A phenylalanine on a β strand, with a helix bearing several acidic side chains nearby, marked the site that a nanobody (VHH) was modelled to cover on acylphosphatase from Bacillota. All structures and outcomes here were computed rather than measured, with each effect judged by comparing predicted interfaces.

Target sequence: MVLRYHMLVSGLVQGVGFRYFVWQNALRLHLTGWVKNLDSGDVELEAEGPADQLDTFIKQVEKGSRFSRVEFVKVDAIEPTHSHSFEILN

Starting nanobody, numbered sequentially along its chain: QVQLVESGGALVQPGGSLRLSCAASGFAFSTVSTRWYRQAPGKEREWVAGMKSDDGSTSYEDSVKGRFTISRDDARNTVYLQMNSLKPEDTAVYYCNVVYGLLYWGQGTQVTVSS

This is the structural model for those sequences.
């Protein structure tokens, strides 16, 4: 069953390699979607794939990269778009 | 079977306190992050507080910092939201959620702060 989540990540998450960390983990888990920085300082992303891989991915995002500090991750379910890649958008 | 049930919502006067409960079956709260959201009539659901699975660290929306506290009782497999110094703008249906394979929501519990 393919799911798609919208996620909003707050904390020290810009300028610290966090989007690259997200991209690497998405590729490792065979997820598609995108990640981008927001003007607010938050990171926004969408990820699509199997439920168990998404569960693992969310936990990795919450832990964050070595130089990031993830305060919290908000998660909502959205309609799958059947995307084919995972991209950094800015 | 995964299930979340919120309880503890009530009518209280401004300045009052409530403790909400989110009781789980089918998984252990110690293995997942828990999120509290609220939704006032005619408004979008907004995040209130959360507890991360990895280190148990907590975070709060700015308008509730210092007034609300999230905690967990692993023996009862229950997450709490202690709400102090309640204001009319805290009036909402409060929901907990987790991701455990799928995204699960409880049914919600109504909090009304009114004189």
């Amino acid at each position: 069953m393919v799911l798609r989540y919208h996620m909003l990540v707050s904390g020290l998450v810009q300028g610290v390699g966090f989007r690259y960390f997200v991209w690497q983990n998405a590729l490792r888990l065979h997820l598609t979607g995108w990640v981008k920085n927001l003007d607010s300082g938050d990171v926004e992303l969408e990820a699509e794939g199997p439920a168990d891989q998404l569960d693992t991915f969310i936990k990795q995002v919450e832990k964050g990269s070595r130089f990031s500090r993830v305060e919290f991750v908000k998660v909502d379910a959205i309609e799958p778009t059947h995307s084919h890649s995972f991209e950094i958008l800015n | 079977q995964v299930q979340l049930v919120e309880s503890g919502g009530a009518l209280v006067q401004p300045g009052g306190s409530l403790r909400l409960s989110c009781a789980a079956s089918g998984f252990a709260f110690s293995t997942v992050s828990t999120r509290w959201y609220r939704q006032a009539p005619g408004k979008e659901r907004e995040w209130v507080a959360g507890m991360k699975s990895d280190d148990g660290s907590t975070s709060y929306e700015d308008s509730v910092k210092g007034r609300f506290t999230i905690s967990r009782d692993d023996a009862r497999n229950t997450v709490y939201l202690q709400m102090n110094s309640l204001k009319p703008e805290d009036t909402a249906v409060y929901y907990c959620n987790v991701v455990y394979g799928l995204l699960y929501w409880g049914q919600g519990t109504q909090v009304t702060v009114s004189s």

The phenylalanine was the target's F72, and the nanobody's R35, W47 and K52 lay against it. On the target's helix, E62 formed a hydrogen bond with S33 and a salt bridge with R35. The nanobody's CDR3 rested V99 on the target's I58 and V75, L102 on L3, and L103 on Y5, D76 and A77. Each design below carried one substitution in the nanobody and was compared with the reference, the best design up to that point.

S33Y, in CDR1, came out far behind in the prediction. The serine had formed a hydrogen bond with the target's E62, whereas the tyrosine design could not be placed on the target with confidence. Both side chains carry a hydroxyl, but tyrosine holds it at the end of a large ring, which probably could not fit where serine had.

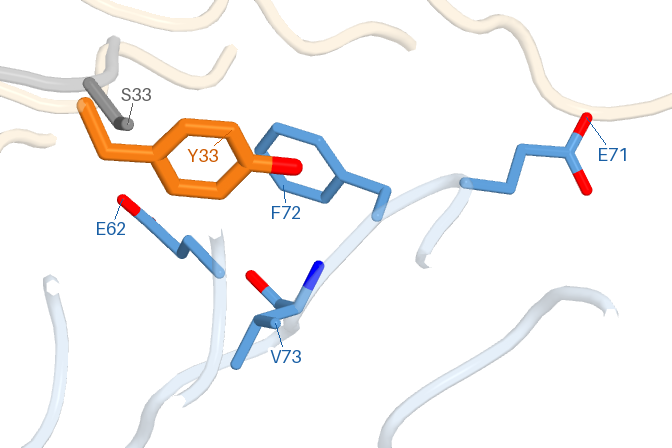
S33Y laid onto the earlier pose near the target's E62, E71, F72 and V73, with the old side chain gray, the new one orange and target residues blue. Dashes in these pictures mark polar contacts in a single prediction; the text goes by what most predictions agree on, which may be fewer bonds.

With S33N, the modelled interface deteriorated sharply, and the pose was again uncertain. Asparagine can donate hydrogen bonds and is much smaller than tyrosine, yet it did not stand in for serine at the target's E62. The two results suggested that this position needed a very short side chain, and S33 stayed.

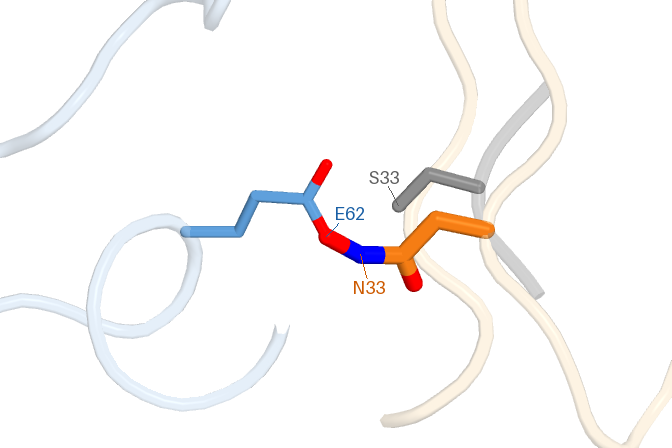
S33N beside the target's E62.

K52S, in CDR2, left the design far behind in the prediction. The lysine had hydrogen-bonded to the target's backbone at E62 and V70 while lying against F72. No reliable pose emerged with serine, which presumably lacked the reach to offer both a charged tip to the backbone and a hydrocarbon stem to the ring.

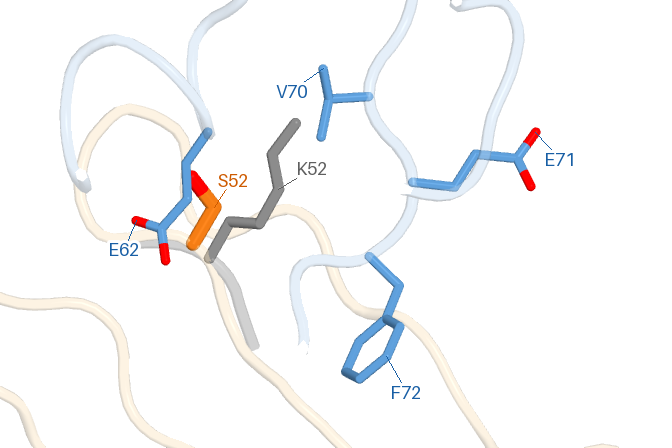
K52S with the target's E62, V70, E71 and F72.

D54Y, also in CDR2, made the modelled interface deteriorate. The aspartate had only grazed the target's K63. Tyrosine settled against that lysine, but the backbone hydrogen bond from the nanobody's L103 to the target's Y5 disappeared. The new contact may have been too little to offset that loss and the removal of a negative charge near K63.

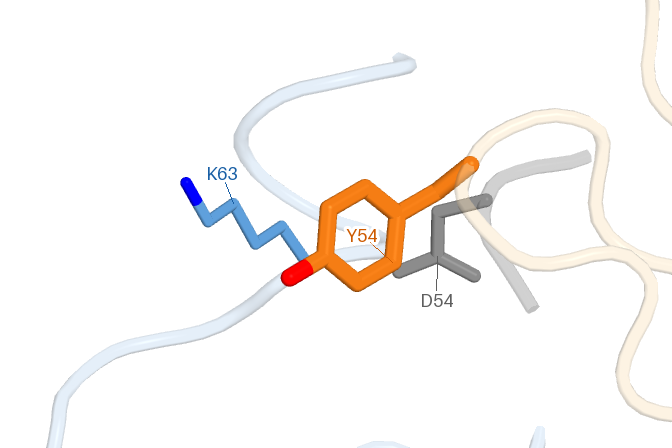
D54Y next to the target's K63.

T31Y, in CDR1, left the prediction essentially unchanged. Threonine had made only glancing contact with the target's K59, and tyrosine did no more. The ring apparently found nothing to rest on, so the starting design remained the reference.

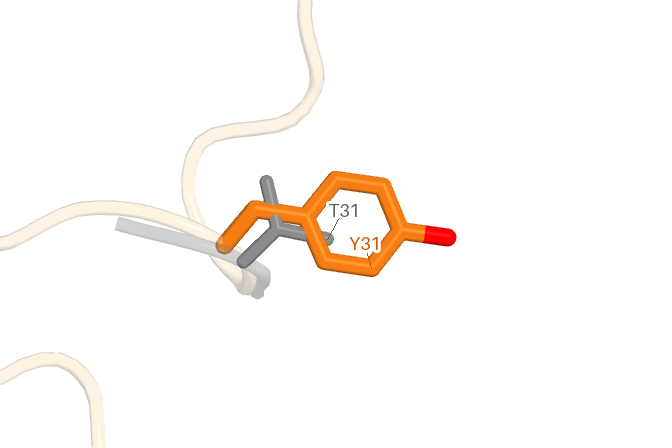
T31Y, with no target residue close enough to be drawn.

G101H, in CDR3, came out ahead in the prediction. Glycine had just brushed the target's L3, Y5, A51 and D55, whereas the histidine made a backbone hydrogen bond to D55. Elsewhere, the nanobody's S59 came to rest on F72, and its R45 lost a salt bridge to D76. Because the new bond came from the main chain, replacing the flexible glycine may have helped by settling the loop against the helix. This design became the reference.

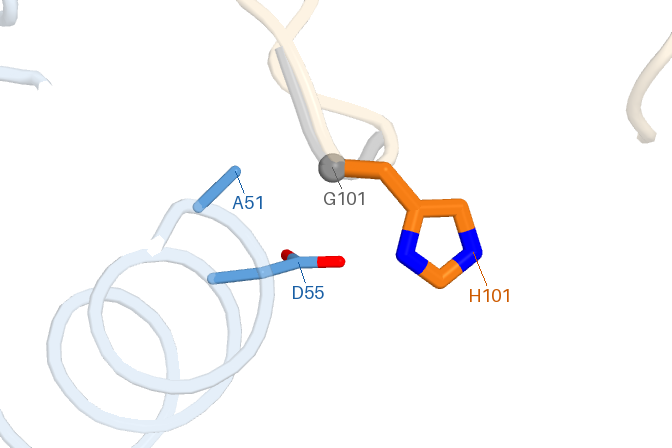
G101H with the target's A51 and D55.

S57Y, in CDR2, came out level with the reference. Serine had no consistent contact with the target, and tyrosine lay against E71. Covering a charged side chain at the rim probably offered little, and the substitution was not kept.

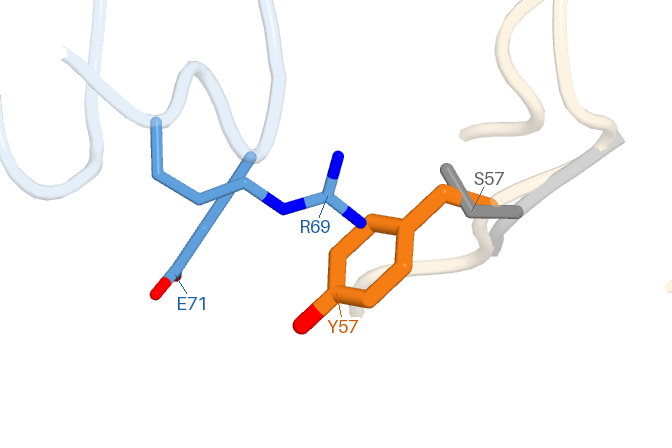
S57Y near the target's R69 and E71.

With L103V, in CDR3, the design fell behind in the prediction. Leucine had rested on the target's Y5 and D76 and made a backbone hydrogen bond to Y5, while the shorter valine lay against A77 instead. The nanobody's V99 and H101 picked up contacts with Y5, and T31 gained a backbone hydrogen bond to K59. However, R35 lost its packing against F72 and V75, and W47 drew away from K74. Shortening the leucine seemed to shift the nanobody and loosen its fit along the strand.

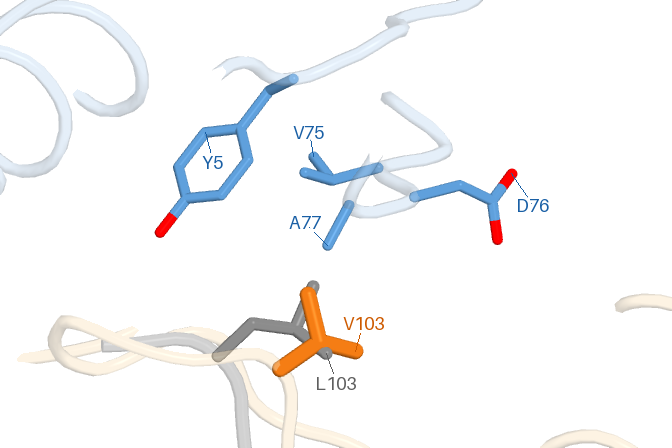
L103V with the target's Y5, V75, D76 and A77.

G50R, in CDR2, made the modelled interface much worse. Glycine had sat at the edge of contact with the target's F72, and the arginine design had no dependable pose. With W47 and K52 already against that ring, there was probably no room for a long, charged side chain. Even a residue with almost no contact could matter for the space it left.

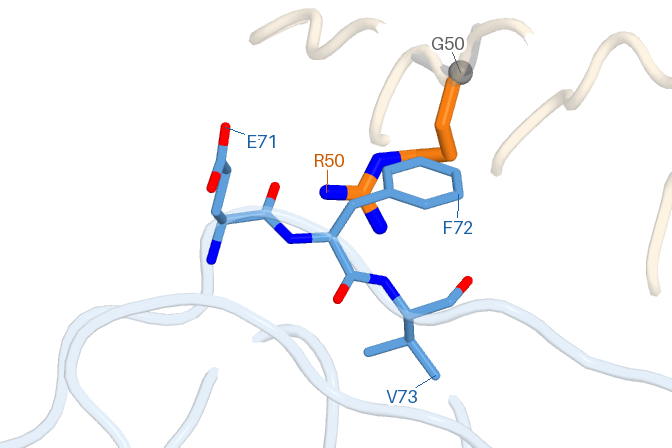
G50R laid onto the earlier pose near the target's E71, F72 and V73.

L102N, in CDR3, came out far ahead in the prediction. Leucine had lain against the target's M1 and L3, and asparagine kept only the contact with L3. Around it, the nanobody's H101 gained a side-chain hydrogen bond to D55, V99 reached Y5, and T31 made a backbone hydrogen bond to K59. Packing was lost between S59 and F72 and between L103 and Y5. The contacts of asparagine itself did not explain so large a gain, which may have come from a better-seated loop. The new reference carried G101H/L102N.

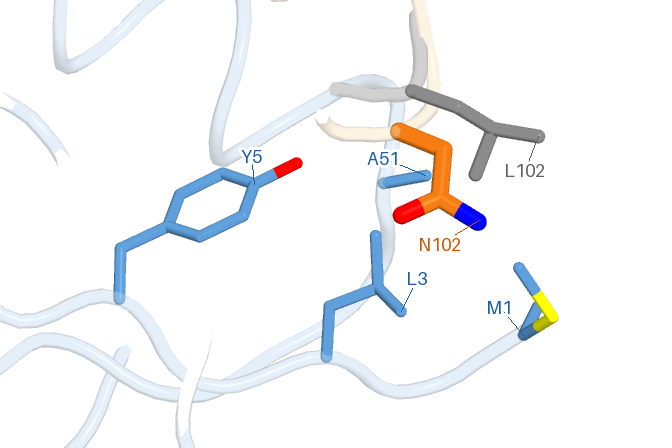
L102N with the target's M1, L3, Y5 and A51.

M51N, in CDR2, made no appreciable difference to the modelled interface. Methionine and asparagine both only skimmed the target's F72, although the nanobody's S59 regained its contact with the ring. This side chain seemed to contribute little to the interface, and M51 was retained.

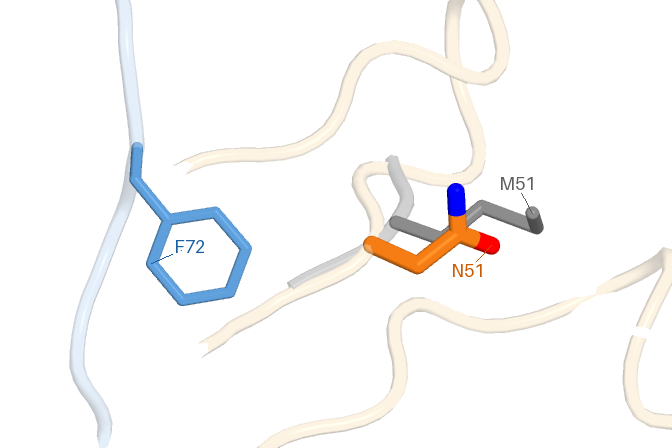
M51N near the target's F72.

With R35A, in CDR1, the modelled interface improved. Arginine had formed a salt bridge with the target's E62, hydrogen-bonded to the backbone of V73, and lain against F72 and V75. Alanine kept only the contact with F72, and the nanobody's S33 now touched the ring too. Removing the bulky side chain may have let CDR1 close in on F72, and it would also have spared the cost of stripping water from a charge. A residue rich in contacts had thus proved replaceable, and R35A/G101H/L102N became the reference.

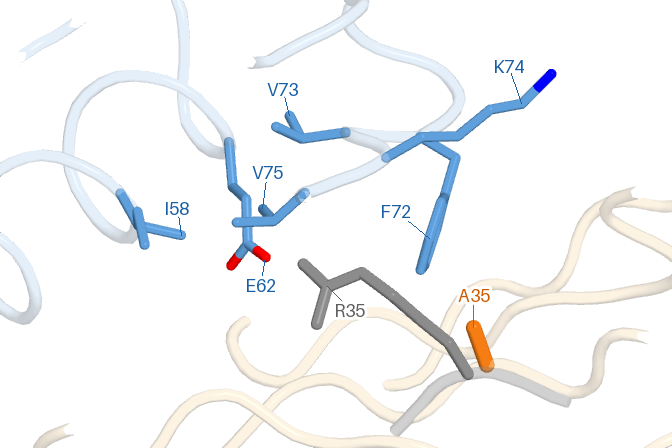
R35A with the target's I58, E62, F72, V73, K74 and V75.

A35V came out behind in the prediction. Alanine had rested on the target's F72, but valine held no stable contact, and the nanobody's S33 and K52 also lost their packing against the ring. A hydrogen bond from S59 to the backbone of E71 and a contact between L103 and V75 did not make up for this. Since alanine outdid both arginine and valine, small size appeared to count for more here than charge or added hydrophobic surface.

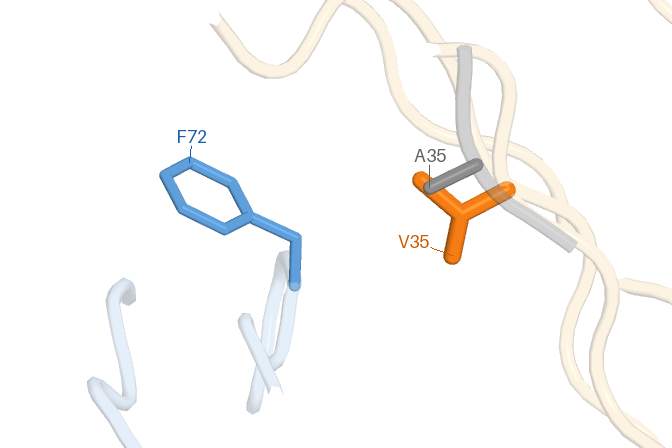
A35V beside the target's F72.

T34S, in CDR1, ran about even with the reference. Both residues were only marginally in touch with the target's F72. The methyl group that distinguishes them apparently had little role at the interface, and T34 stayed.

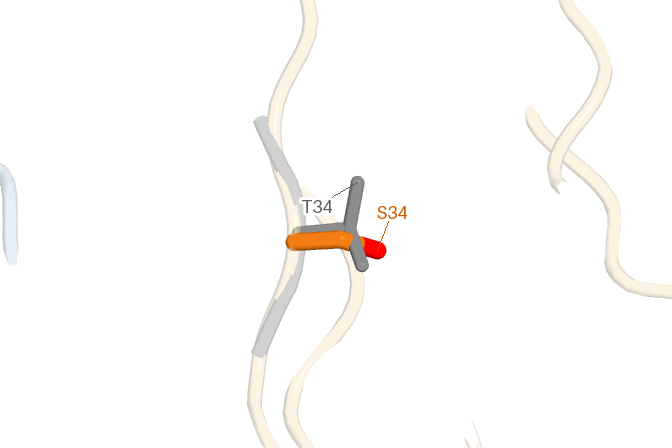
T34S, with no target residue near enough to be shown.

H101Y, in CDR3, neither improved nor weakened the modelled interface noticeably. Histidine had by now formed side-chain hydrogen bonds with the target's D52 and D55. Tyrosine lay against those aspartates instead and preserved the backbone hydrogen bond to D55. The nanobody's L103 gained contact with V75, while N102 lost L3. The backbone bond, shared by histidine and tyrosine but absent with glycine, may have mattered more than the type of ring. H101 remained in the reference.

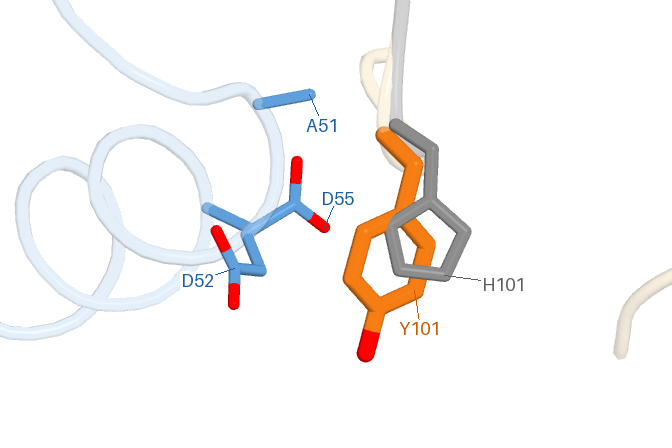
H101Y with the target's A51, D52 and D55.

N102T, in CDR3, put the design behind in the prediction. Asparagine had rested on the target's L3, whereas threonine made only faint contact with L3 and Y5. Polarity alone therefore could not account for the advantage of asparagine over leucine. Its shape or backbone preferences may have suited this loop better than either alternative.

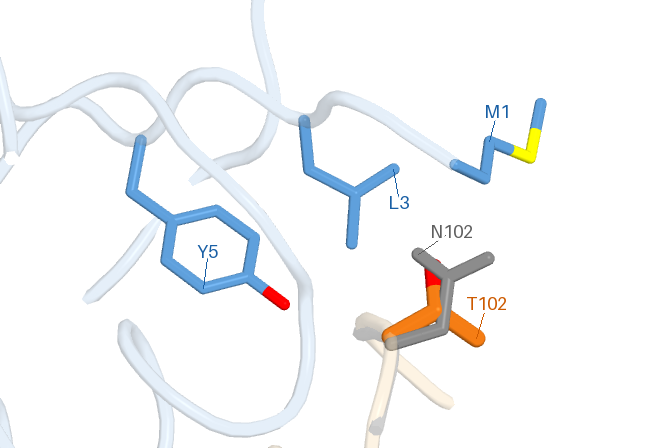
N102T with the target's M1, L3 and Y5.

The best design overall was R35A/G101H/L102N, which came out far ahead of the start and had a confidently predicted interface.

Final nanobody: QVQLVESGGALVQPGGSLRLSCAASGFAFSTVSTAWYRQAPGKEREWVAGMKSDDGSTSYEDSVKGRFTISRDDARNTVYLQMNSLKPEDTAVYYCNVVYHNLYWGQGTQVTVSS

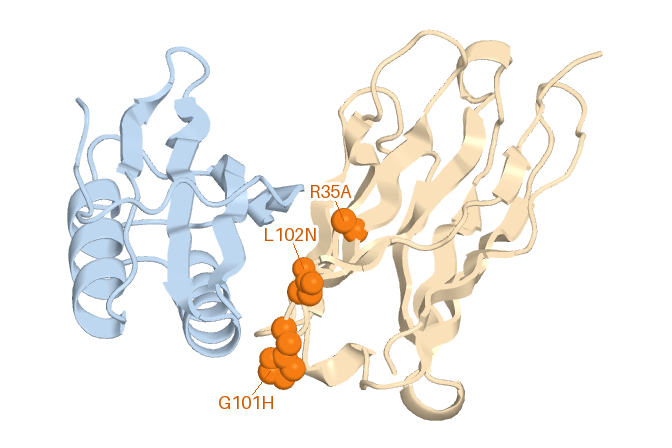
The final complex, with the target pale blue, the nanobody pale orange and the side chains that differ from the start as orange spheres.

Around the target's F72 and E62, the predictions favored a close fit built from small residues. The nanobody's A35 lay against the ring, G50 appeared to leave room for it, and S33 touched it while hydrogen-bonding to E62, a partner it shared with S53. Larger side chains at 33, 35 and 50 were disfavored. Position 52 was the exception, where the long lysine reached across F72 to the target's backbone and serine could not replace it. W47 covered F72 and K74 in the final model but was never varied.

In CDR3, the predictions favored histidine or tyrosine at 101, with a backbone hydrogen bond to the target's D55, asparagine rather than leucine or threonine at 102 beside L3, and leucine rather than valine at 103 against D76 and A77. V99, also untested, supplied hydrophobic contact with Y5, I58 and V75. Tyrosines added at the rim, at 31, 54 and 57, brought no predicted benefit. Overall, the predictions favored a binder that kept K52, seated its CDR3 against D55 and avoided crowding F72.